# A nanobody interface on a Eubacteriales carrier domain

## The binding surface

The nanobody covered a largely helical surface of a carrier domain-containing protein from Eubacteriales, where methionine and aliphatic side chains lay among serines and a few charged residues. All structures and binding effects described here were computed and would need to be confirmed by experiment.

Target sequence: MHTMDEIMNILSEVKPGIEAGPDTELVRTGVLDSVDIMSVVMALAEEFDLEISPLDLKEENFHTPQAILDLVNRLDD

Starting nanobody sequence: QLQLVESGGGLVQAGGSMRLSCAASRNVIPIEMGWHRQAPGKQRELVAKIEDGRPYYADSVKGRFTISRDNTKNTVYLQMNSLKVEDTAVYYCAAILPVPEDEYWGQGTQVTVSS

Residues were numbered sequentially along each chain, without an antibody scheme. Binder residues 26 to 29, in CDR1, lay against target V35, M38, S39, M42 and L57. CDR3 shared part of that surface and extended to target V27, D33, S34, I37, K58 and E59, while framework L2 touched target V35. Each candidate was made from, and compared with, the best design so far, termed the parent.

## The CDR3 and CDR1 contacts

The first candidate, V99S, replaced a CDR3 valine that nestled among target V27, I37, L57, K58 and E59. Predicted affinity after this mutation was greatly reduced. The nanobody could not be placed reliably on the target, perhaps because the small, polar serine could not supply valine's nonpolar packing.

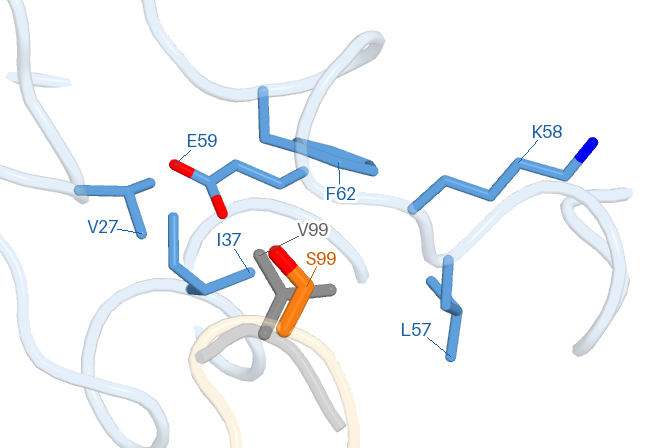
V99S overlaid on the parent's pose, with the old side chain in gray, the new one in orange, and target V27, I37, L57, K58, E59 and F62 in blue. Throughout, dashed lines are the polar contacts of just the one model drawn; the text follows the consensus of the predictions, so the two can differ.

In CDR1, N27L changed an asparagine that rested against target M42. The computed outcome was a decline in binding. No dependable complex emerged, and the original contact did not explain why leucine, ordinarily a reasonable partner for methionine, fared worse.

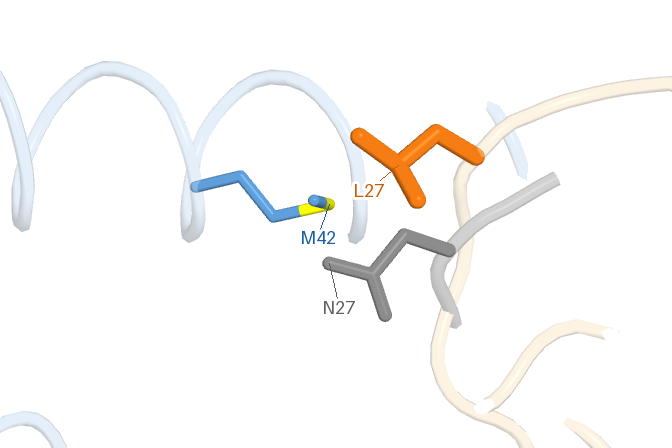
N27L beside target M42.

V99Q and D102Q together replaced the valine lying between target V27 and L57 and an aspartate hydrogen-bonded to target S34. The pair was predicted to make the binder far inferior to the parent. Its binding mode was unresolved. A long polar glutamine may have suited the valine's site poorly, but the two effects could not be separated.

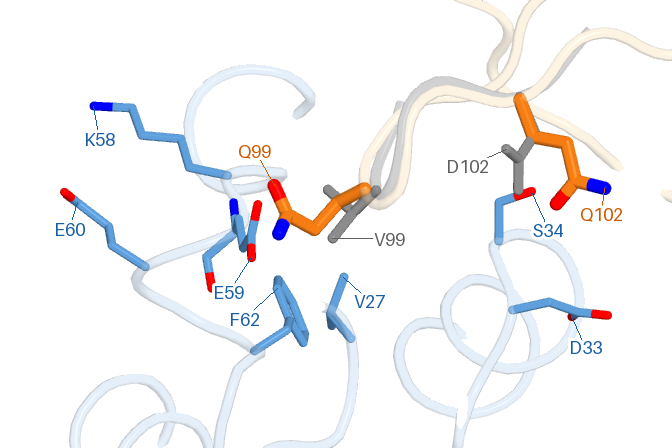
V99Q and D102Q overlaid on the parent's pose, near target V27, D33, S34, K58, E59 and F62.

I29T altered a CDR1 isoleucine that spanned target M38, M42 and L57. Set against the parent, the candidate was inferior in modelled binding. Threonine only grazed M38, suggesting that it was too short and polar to bridge this hydrophobic patch.

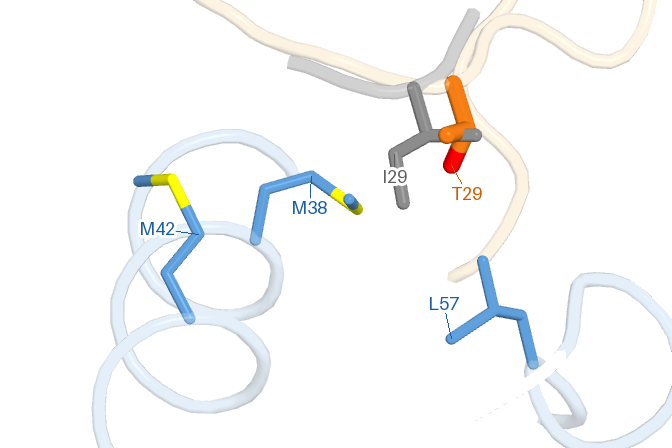
I29T with target M38, M42 and L57.

I29W and V99W put tryptophan in place of both the isoleucine on the target's methionines and the valine beside target V27 and I37. This candidate was expected to bind much less tightly than the parent. It had no well-defined position on the target, plausibly because one or both indole rings were too bulky.

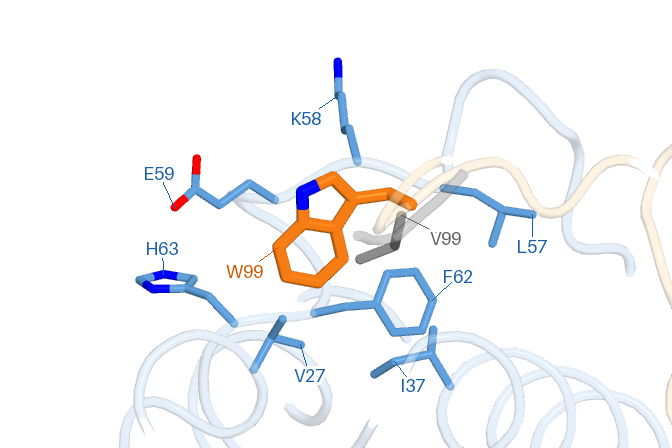
V99W among target V27, I37, L57, K58, E59, F62 and H63.

P55T changed a CDR2 proline with no consistent target contact, and the accompanying P100L changed a CDR3 proline that met target V27, D33 and S34. Computed affinity fell sharply. With no reliable complex to inspect, a loss of proline's backbone restraint in either loop remained only a possible cause.

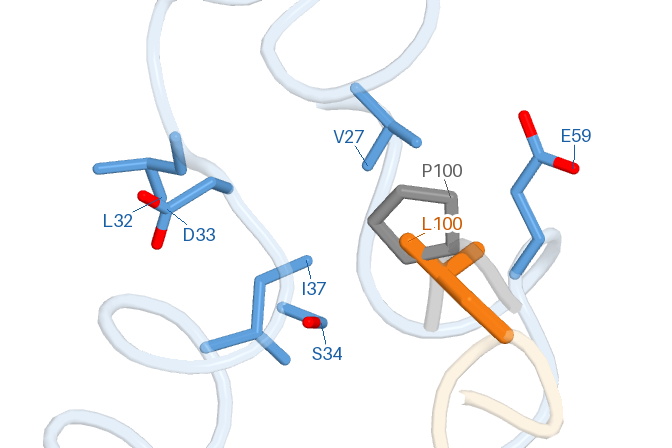
P100L near target V27, L32, D33, S34, I37 and E59.

## Around target V35

L97Q replaced a CDR3 leucine lying against target S34 and V35. The predicted result was weaker binding. Glutamine kept the contact with S34 but lost V35. Elsewhere, binder R26 lost its hydrogen bond to target S39, and binder I29 left target M38 and M42. Binder V28, I31 and D52 gained contacts with target M42, L57 and P54, respectively. Leucine's nonpolar contact with V35 may therefore have helped to orient the whole nanobody.

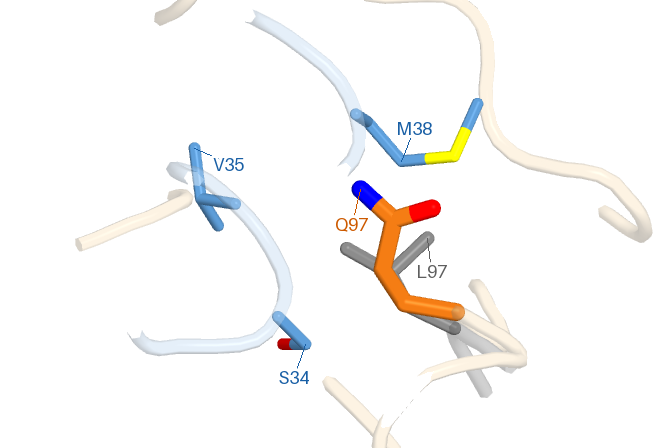
L97Q with target S34, V35 and M38.

R26M exchanged a CDR1 arginine that touched target V35 and hydrogen-bonded to target S39. In predicted binding, the mutation made the nanobody superior to the parent. Methionine lay along V35, M38 and S39, so a flexible nonpolar chain on this helix apparently outweighed the lost hydrogen bond. R26M was carried forward into the new parent.

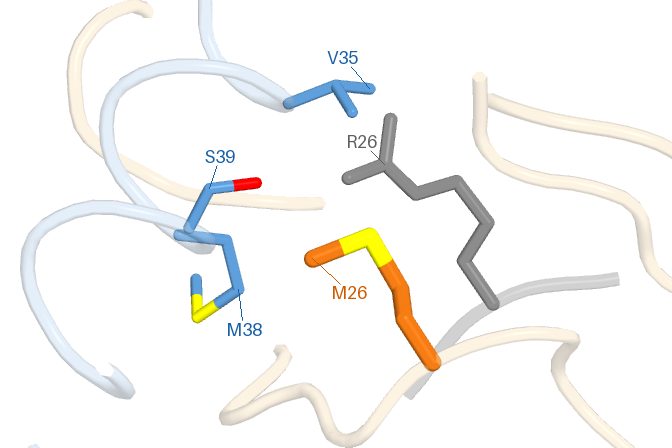
R26M with target V35, M38 and S39.

## The patch formed by target M38, M42 and L57

I29Y replaced an isoleucine that, in this parent, contacted target M38, M42, P54 and L57. When the two designs were compared, the candidate's computed binding was far poorer. Tyrosine retained only M38 and L57, while binder M26 parted from target M38 and binder N27 from target M42. The ring probably displaced its CDR1 neighbors. Together with I29T, this pointed to a site suited to a medium-sized aliphatic residue.

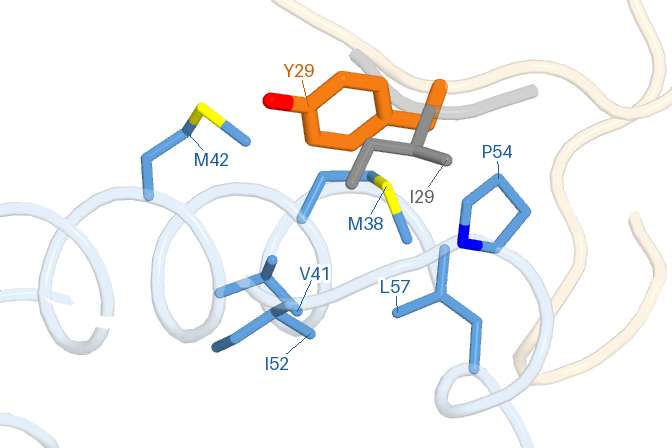
I29Y among target M38, V41, M42, I52, P54 and L57.

V28W enlarged the adjacent binder valine, which sat against target M38. The candidate was predicted to hold the target far less tightly than the parent did. No trustworthy bound arrangement was found, and the rigid indole may have needed more room than the site offered.

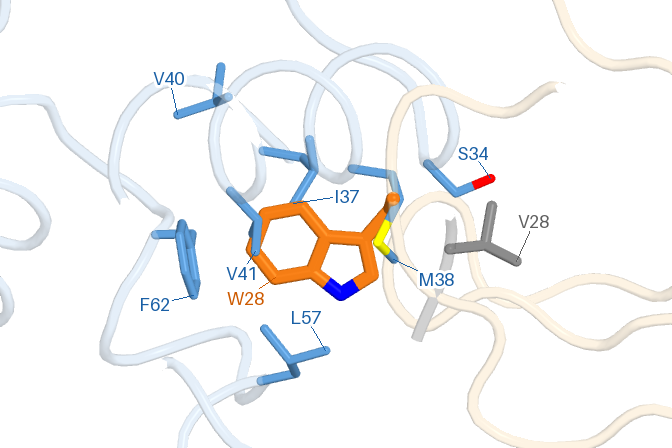
V28W overlaid on the parent's pose, near target S34, I37, M38, V40, V41, L57 and F62.

P98F and D102H altered a CDR3 proline touching target M38 and L57 and an aspartate that only brushed target S34 in this parent. Modelled affinity after the two mutations was much lower. The complex was uncertain, and although phenylalanine could have reshaped the loop, histidine might also have contributed.

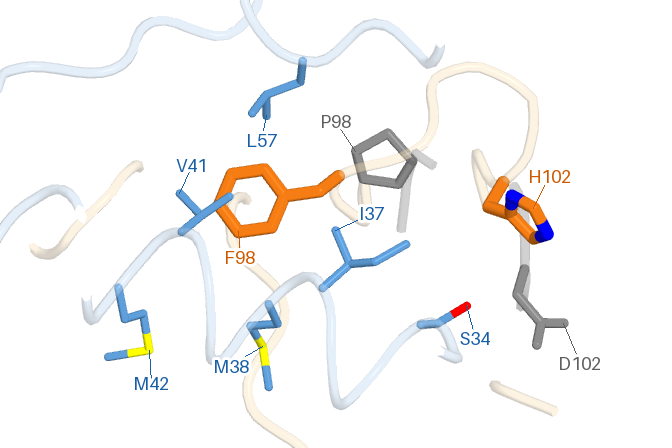
P98F and D102H with target S34, I37, M38, V41, M42 and L57.

I29Y was then combined with P98Y, changing two binder residues that both contacted target M38 and L57. The outcome was a steep decline in predicted binding, with no reliable placement of the nanobody. Crowding by the rings was plausible, but I29Y had been very unfavorable alone, so the contribution of P98Y was unknown.

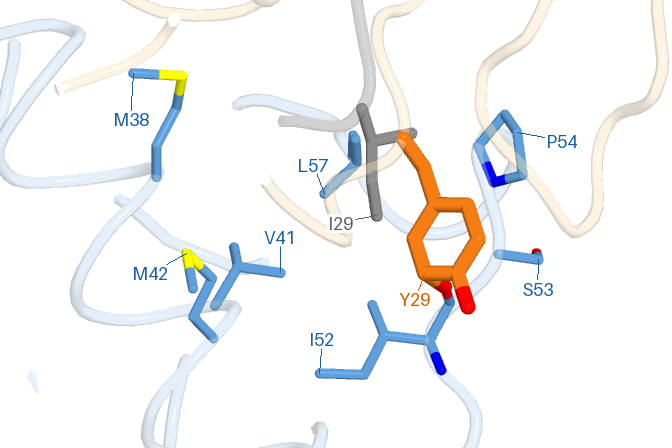
I29Y near target M38, V41, M42, I52, S53, P54 and L57.

## Both loops along the target's S34 to M42 helix

V28L lengthened the binder valine on target M38, while Y104R replaced a CDR3 tyrosine that hydrogen-bonded to target S34 and leaned on target V35. Together they made the binder superior to the parent in computed affinity. The contacts did not explain the gain. L28 only skimmed target M38 and M42, R104 scarcely reached V35, and binder I29 and P100 lost contact with target M38 and D33, respectively. Neither mutation could be credited alone, and both joined R26M in the new parent.

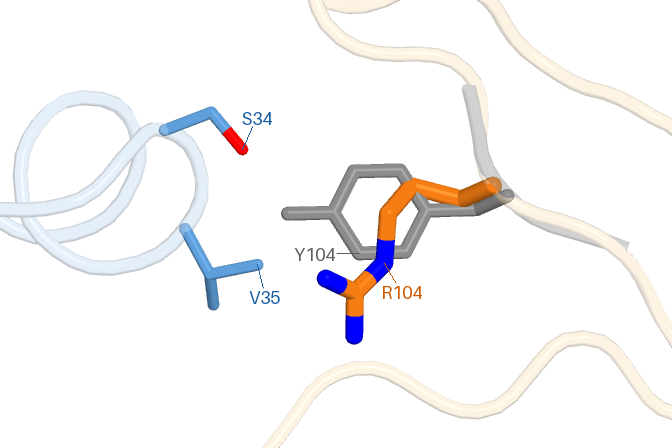
Y104R beside target S34 and V35.

M26R restored arginine in place of the methionine, which now touched only target M38, and E101Y changed a CDR3 glutamate with no persistent target contact. Against the parent, this candidate's modelled binding was markedly inferior. Arginine regained its hydrogen bond to target S39, and tyrosine found no steady partner. Binder L2 lost target V35, and binder I29 lost target P54 and L57, as binder I31 and D52 met P54. The nanobody seemed to have shifted, through either mutation or both.

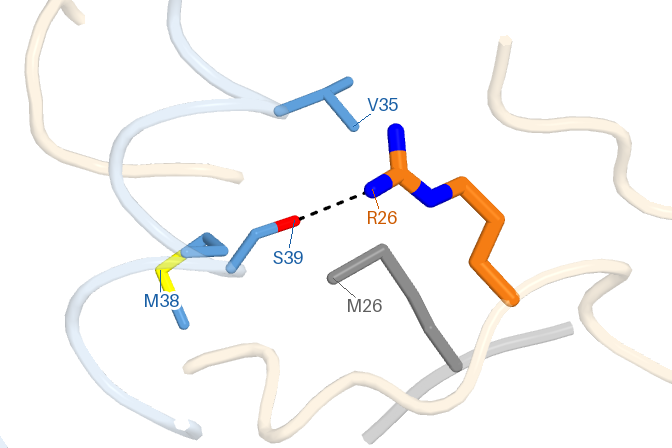
M26R with target V35, M38 and S39.

M26R was also paired with V99I, removing the methionine on target M38 and extending the valine among target V27, I37, L57, K58 and E59. The candidate was expected to bind far more weakly than the parent. Isoleucine kept all of valine's partners and added target F62, arginine touched target V35, and binder L28 settled against target M38. Added contacts thus did not ensure a better prediction. Losing methionine probably contributed, and isoleucine may have overfilled its site, although it was never tested alone.

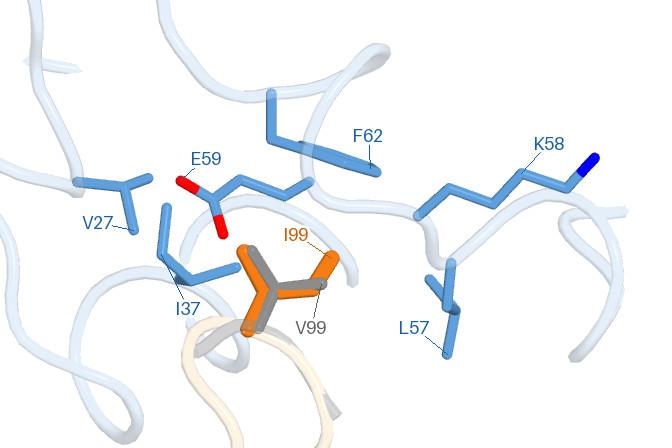
V99I among target V27, I37, L57, K58, E59 and F62.

N27D and L97E introduced acidic residues in place of the asparagine on target M42 and the leucine on target S34 and V35. Predicted affinity was greatly reduced, and no dependable complex was obtained. The cost of burying charge against methionine or valine offered a likely reason, though it could not be assigned to either position.

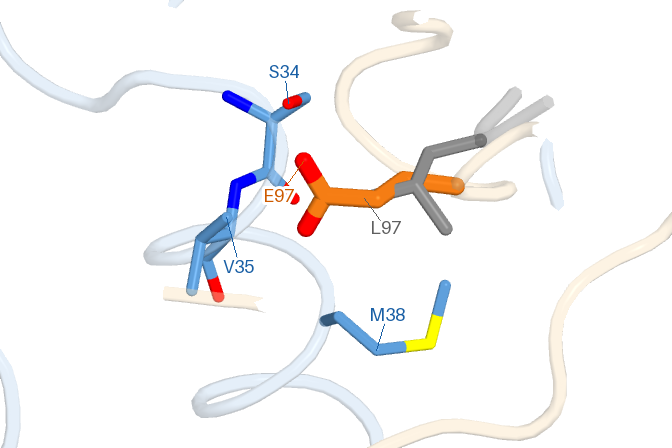
L97E overlaid on the parent's pose, near target S34, V35 and M38.

## What the surface favored

The best design carried R26M, V28L and Y104R. It was predicted to bind far better than the starting nanobody, and its interface was modelled with confidence.

Final nanobody sequence: QLQLVESGGGLVQAGGSMRLSCAASMNLIPIEMGWHRQAPGKQRELVAKIEDGRPYYADSVKGRFTISRDNTKNTVYLQMNSLKVEDTAVYYCAAILPVPEDERWGQGTQVTVSS

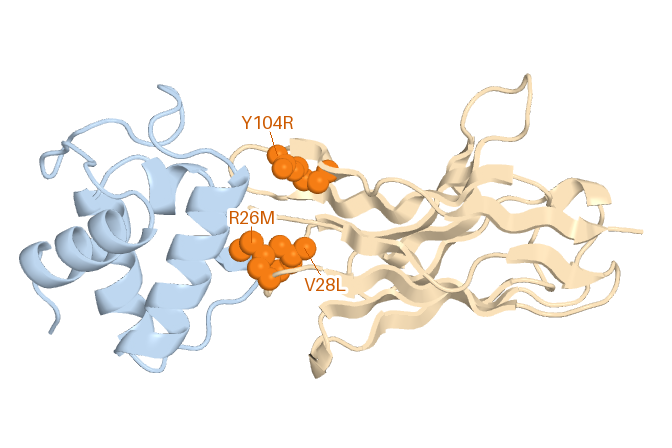
The final complex, with the target in pale blue, the binder in pale orange, and the side chains changed by R26M, V28L and Y104R as orange spheres.

The predictions favored nonpolar side chains of moderate size across the center of the interface. In CDR3, these were L97 on target S34 and V35, P98 on target M38 and L57, a compact V99 between target V27, I37 and the L57 to E59 segment, and P100 on target V27 and S34. Binder D102 added a hydrogen bond to S34, although it and the prolines were changed only in combinations. In CDR1, the preferred residues were methionine at 26 against target M38, asparagine at 27 against target M42, and isoleucine at 29 across target M42, P54 and L57. Binder L28 and R104 were favored as a pair despite their light contacts.

The predictions argued against polar replacements at binder positions 29, 97 and 99, leucine at 27, and large aromatic rings at 28 and 29. Less directly, the paired mutations cautioned against bulkier residues at 98 and 99, removal of the CDR3 prolines, and acidic residues at 27 and 97.